Designing a minibinder against a GDSL-like lipase/acylhydrolase

The target is a GDSL-like lipase/acylhydrolase from Anaerobiospirillum thomasii.

Target sequence: MSEFRVLCFGDSNTWGFVPVKLGQMTRRYDKNTRWSGILQKLLGDNSTVVNAGLNSRTTSSFKGSAYQGVNLNALETFLDTYTQSLPLNLVIIMLGTNDVKESIAQRAEHSARRIGLLIDMVREKTYVGDVPKVLVISPVPVRYIEDESYNLEYNAGVDESKKQAEYYKQMCLQKDVEFLDASKLVPQADGDDGVHLSAAAHAKLADAVYQKILKMF

Starting binder sequence: SVGEEFEVLAHYEDEDGDEYVFQKIIIKGEGETLEEIAREILEIQVENGDIKDFEILSAEDTDNENVLTATVLMNGVEFEMIVSLFPR

This is the structural model for those sequences.
Amino acid sequence: MSEFRVLCFGDSNTWGFVPVKLGQMTRRYDKNTRWSGILQKLLGDNSTVVNAGLNSRTTSSFKGSAYQGVNLNALETFLDTYTQSLPLNLVIIMLGTNDVKESIAQRAEHSARRIGLLIDMVREKTYVGDVPKVLVISPVPVRYIEDESYNLEYNAGVDESKKQAEYYKQMCLQKDVEFLDASKLVPQADGDDGVHLSAAAHAKLADAVYQKILKMF
Amino acid sequence: SVGEEFEVLAHYEDEDGDEYVFQKIIIKGEGETLEEIAREILEIQVENGDIKDFEILSAEDTDNENVLTATVLMNGVEFEMIVSLFPR
């Protein structure tokens, strides 16, 4: 009878952004296509996967930027999202892609430290139910592109995005939480925009997360 | 980044809960309002063939100076539109 509950906290690659050129409209990947929805199907009807992806979300600490009225800084918004989702068995965090945007330019070590602070909140602020397990996913690195019809702001962040996996892995070891390196599944972002994931990449990620969950529980 | 450049994300939701996004880099004019930016976005979408026509039925500022909510018609269908500006 007990329900298995998962919170997926992330950015546009968790929300389900379909890669598209600047100045064109796109539709969100449907539930059967985005990785959190595939995960829901794999886990079955006695589970609930909450998709808390937010386009443009960062781990940085700047203010004033919001999407749909929600502040983009994970440090300032995670706690409310987390506590509203309780009780939970698992929290999955995949962030850092937007940290490498030219205008934000956060180093991988600092992104890892900020995610560590989110983990601390899980441990200190679980007001309902047991403290959930945590899985951190280092995101697929961004890819250099030359096509100016796409947002080129991520080009300067390619090298930094590749460093995230090692820093996140070390932070996860220190915090004693589980870690998954998405670059082992998809070496770099395979959407035409060099940032977002294809439907096939979403499916690979969902399967890997599901296999990780089977080992964790 | 280049001064006065903003990334615009426009989020749309119809009555069936289907969601859409439009993204573009713009240069915000001095004194330009968010409603004027919303209209510019919709005009670009007409020019690009994303929509045939539009009408802004209402627009409401929010507590965040960089966020506007609106009710719009696109091809005669009603959408809730949320415009979000991000400095670059």

All structures and outcomes here come from computation, and none has been measured in the lab.

1. The first variant changes F to D at position 22, in the binder's second strand, and is predicted to bind far more weakly. In the starting design, the ring lies against target G23, Q24 and M25. With aspartate, the binder cannot be placed reliably, probably because a small charged group is a poor substitute for a broad nonpolar surface. The starting design remains the current lead.

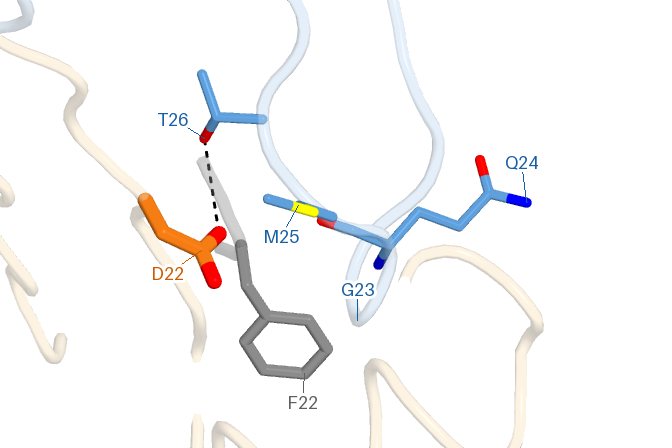
F to D at binder position 22 beside target G23, Q24, M25 and T26, with the old side chain gray, the new one orange and target residues blue. Throughout, dashed lines are the polar contacts of just the one model drawn; the text counts only contacts that most of the models share.

2. Changing L to W at position 9, in the first strand, leaves predicted binding about the same. Leucine only grazes target N55, while the larger tryptophan rests against both N55 and F17. Elsewhere, binder P87 gains contact with target G64, but binder Q23 loses its backbone hydrogen bond to target G23. The gains and the loss may cancel, and leucine stays.

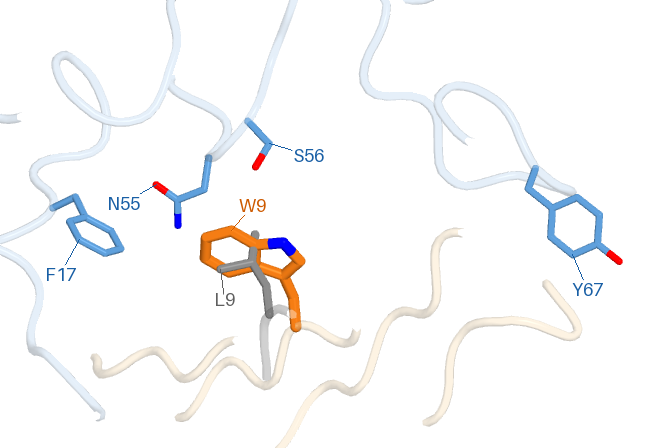
L to W at binder position 9, with target F17, N55, S56 and Y67.

3. With V to A at position 21, in the second strand, the design ranks about level with the current lead. Alanine keeps valine's contacts with target W15 and F17 and its backbone hydrogen bond to T26, although binder F22 loses touch with target Q24. Valine's extra bulk seems dispensable, but the change is not kept.

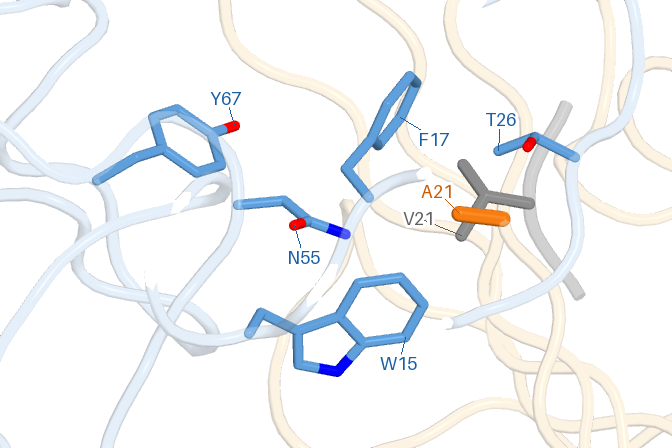
V to A at binder position 21, with target W15, F17 and T26.

4. Next comes F to L at position 86, in the fifth strand, and predicted affinity increases. Both side chains sit against target L72, so the contacts alone do not explain the gain. A smaller, branched hydrophobic group may fit this target loop more comfortably than a flat ring. This variant becomes the current lead.

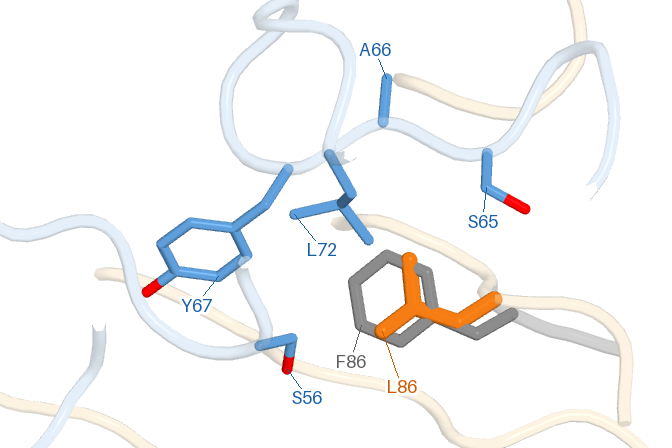
F to L at binder position 86, with target S65, Y67 and L72.

5. Changing L to M at position 9 makes little difference to predicted affinity. In the current lead, this leucine contacts target Y67. Flexible methionine keeps that contact and also reaches target N55, while binder K24 meets target G23. As with tryptophan, more contact here brings no clear benefit, so leucine is retained.

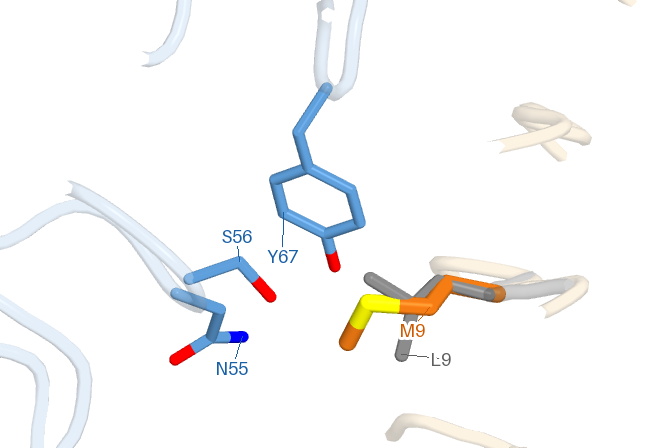
L to M at binder position 9, with target N55, S56 and Y67.

6. The variant with Y to I at position 20, in the second strand, ranks far worse. Tyrosine spreads across target M25, T26 and R27, whereas isoleucine yields no dependable model of the complex. A compact branched side chain probably cannot cover this stretch of target strand as the ring does, even though it is hydrophobic.

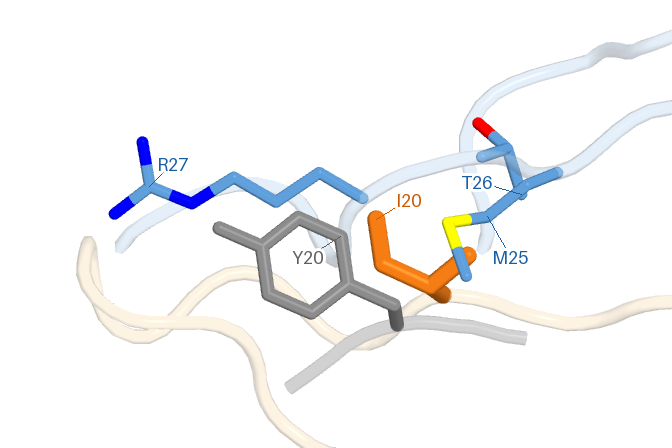
Y to I at binder position 20, overlaid on the earlier design's pose, with target M25, T26 and R27.

7. Predicted binding is essentially unchanged by D to H at position 18, also in the second strand. Aspartate forms a salt bridge with target R27, and histidine makes no lasting contact with the target. The charge pair therefore appears to contribute little, perhaps because water competes for both partners. The current lead keeps aspartate.

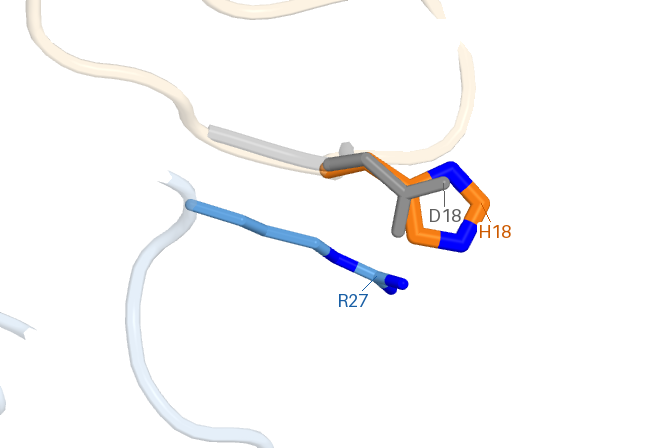
D to H at binder position 18, with target R27.

8. After D to K at position 50, in a binder loop, predicted binding is weaker. Aspartate nestles against target M25 and hydrogen bonds to its backbone, while lysine only brushes Q24 and M25. Lysine's side chain cannot accept a hydrogen bond, which may explain the loss. Binder F22 also loses target Q24, and new hydrogen bonds from binder Q45 to the target backbone at G23 and M25 do not compensate.

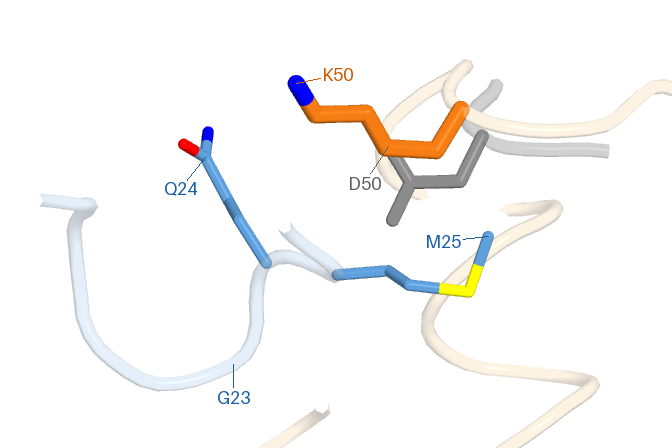
D to K at binder position 50, with target G23, Q24 and M25.

9. Changing S to Q at position 84, in the fifth strand, decreases predicted affinity. Serine fits against target Y67 and hydrogen bonds to the backbone of Q68. Glutamine instead contacts target V70 and bonds to its backbone, and the binder shifts. Binder L9 loses target Y67, and binder H11 and I82 lose target Q68, with H11 moving onto target W15. The longer side chain seems to unseat the binder from this loop.

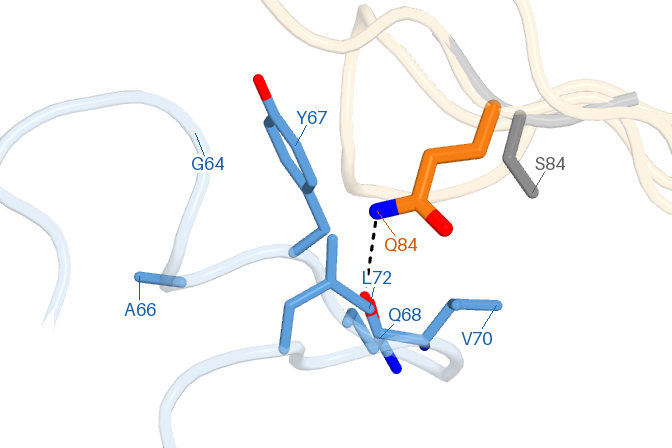
S to Q at binder position 84, with target Y67, Q68 and V70.

10. With Q to F at position 23, in the second strand, predicted binding is much weaker. Glutamine lies against target L22, and its backbone hydrogen bonds to that of target G23. The variant has no convincing bound arrangement. Phenylalanine could in principle make the same backbone bond, so its bulk or lack of polarity is the likelier problem.

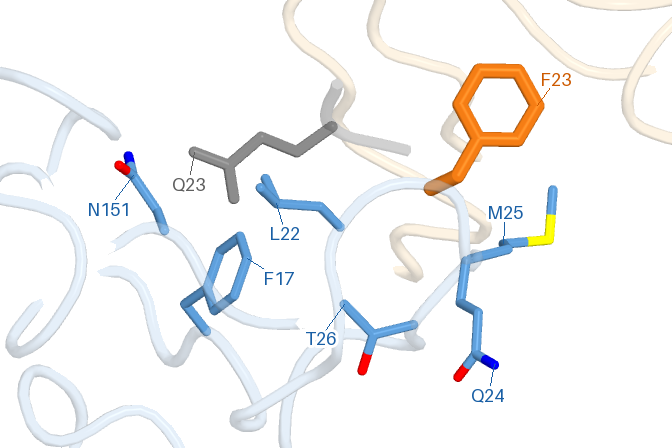
Q to F at binder position 23, overlaid on the earlier design's pose, with target F17, L22, T26 and N151.

11. A change of N to Q at position 66, in a binder loop, ranks worse. Asparagine skims target G64, while the longer glutamine reaches Y67. Binder K24 and P87 gain contacts with target G23 and K63, respectively, but binder L9 loses target Y67, and binder H11 and I82 lose target Q68. The same losses accompany glutamine at position 84, suggesting that these contacts matter.

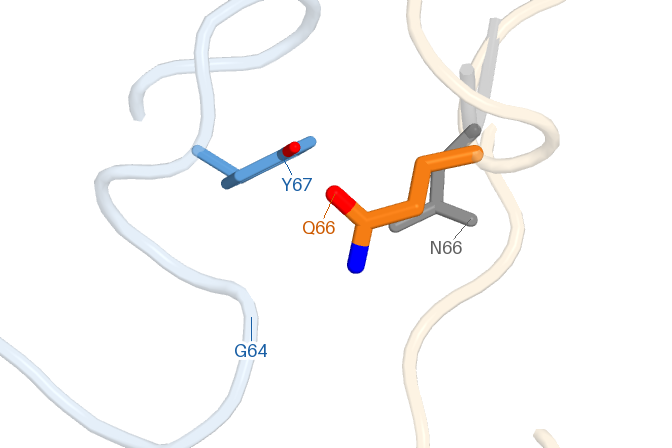
N to Q at binder position 66, with target G64 and Y67.

12. The design with L to E at position 86 is predicted to bind more weakly. Leucine's contact with target L72 gives way to one between glutamate and target Y67. Both phenylalanine and leucine reach L72, so this spot probably suits a nonpolar group better than a charge that needs water around it. Leucine stays.

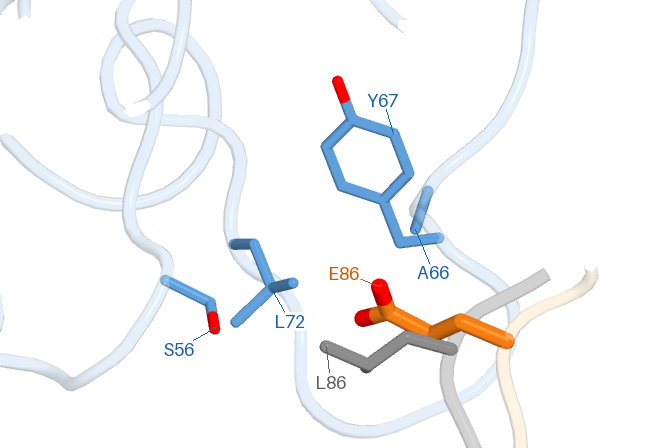
L to E at binder position 86, with target Y67 and L72.

13. Changing I to V at position 44, in the first helix, has no clear effect on predicted binding. Either residue makes only glancing contact with target G23, so removing a carbon probably costs the interface little. The current lead is unchanged.

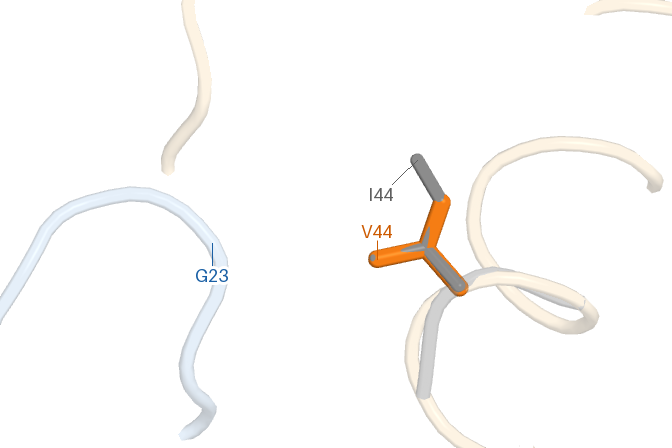
I to V at binder position 44, with target G23.

14. With E to Y at position 19, in the second strand, predicted affinity decreases sharply. Glutamate rests against target W15 and R28, holding R28 through both a salt bridge and a hydrogen bond between backbones. Tyrosine leaves the binder's placement uncertain. It removes the negative charge and adds a bulky ring, and either could be responsible.

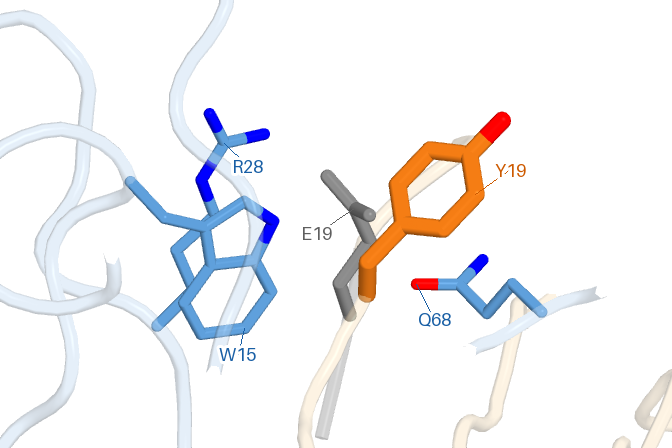
E to Y at binder position 19, with target W15, R28 and Q68.

15. The variant with P to L at position 87, in the fifth strand, is predicted to bind more tightly. Proline hardly reaches target S65, whereas leucine leans on target K63 and makes a backbone hydrogen bond to S65. Unlike proline, leucine has a backbone NH and readily adopts a strand's shape, so both backbone and side chain may help. This becomes the current lead, with L86 carried along.

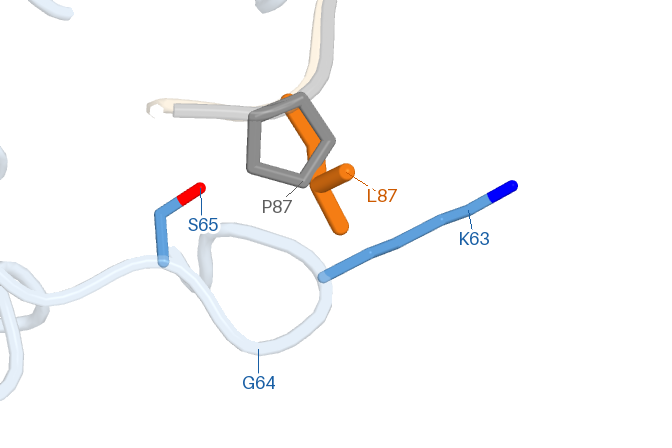
P to L at binder position 87, with target K63, G64 and S65.

16. Changing E to D at position 19 makes predicted binding far weaker. Aspartate keeps the packing against target W15 and R28, the backbone hydrogen bond and the salt bridge, so the contacts do not account for the drop. Its shorter reach may strain them. Together with the tyrosine result, this suggests a need for glutamate's particular shape, with negative charge alone being insufficient.

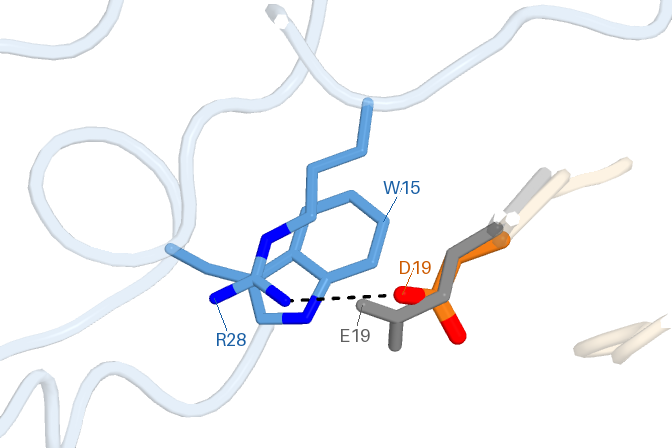
E to D at binder position 19, with target W15 and R28.

17. With L to Q at position 87, the design ranks worse. Leucine's contact with target K63 and backbone hydrogen bond to S65 both disappear, and glutamine finds no stable partner. Since glutamine also has a backbone NH, removing proline seems insufficient by itself. Nonpolar packing along the lysine's carbon chain may be what holds the backbone in place.

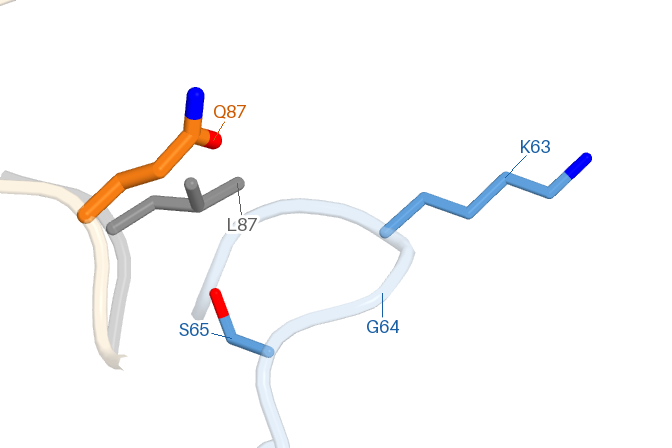
L to Q at binder position 87, with target K63, G64 and S65.

The best design overall is variant 15, which combines F to L at position 86 with P to L at position 87 and ranks far better than the start.

Final binder sequence: SVGEEFEVLAHYEDEDGDEYVFQKIIIKGEGETLEEIAREILEIQVENGDIKDFEILSAEDTDNENVLTATVLMNGVEFEMIVSLLLR

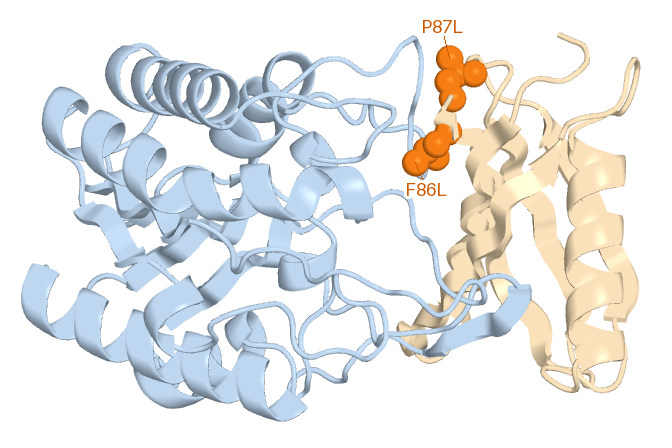
The final complex, with the target pale blue, the binder pale orange and the side chains that differ from the start as orange spheres.

The predictions favor a binder whose second strand pairs with the target backbone at G23, T26 and R28. Along that binder strand, they favor glutamate at 19 for target W15 and R28, aromatic rings at 20 and 22 to cover target G23 through R27, and glutamine at 23 beside target L22. Either valine or alanine serves at 21, and aspartate at binder position 50 adds a hydrogen bond to the backbone of target M25.

Against the target loop from F62 to L72, the predictions favor a small polar serine at binder position 84 and leucines at 86 and 87, with binder L9, H11 and I82 staying on target Y67 and Q68. The changes tried at binder positions 9, 18 and 44 matter little. Those to avoid, going by predicted binding, are shortening or enlarging the glutamate at 19, removing the rings at 20 or 22, adding a ring at 23, reversing the charge at 50, lengthening 66 or 84, and putting a charged or polar side chain in place of the leucines at 86 and 87.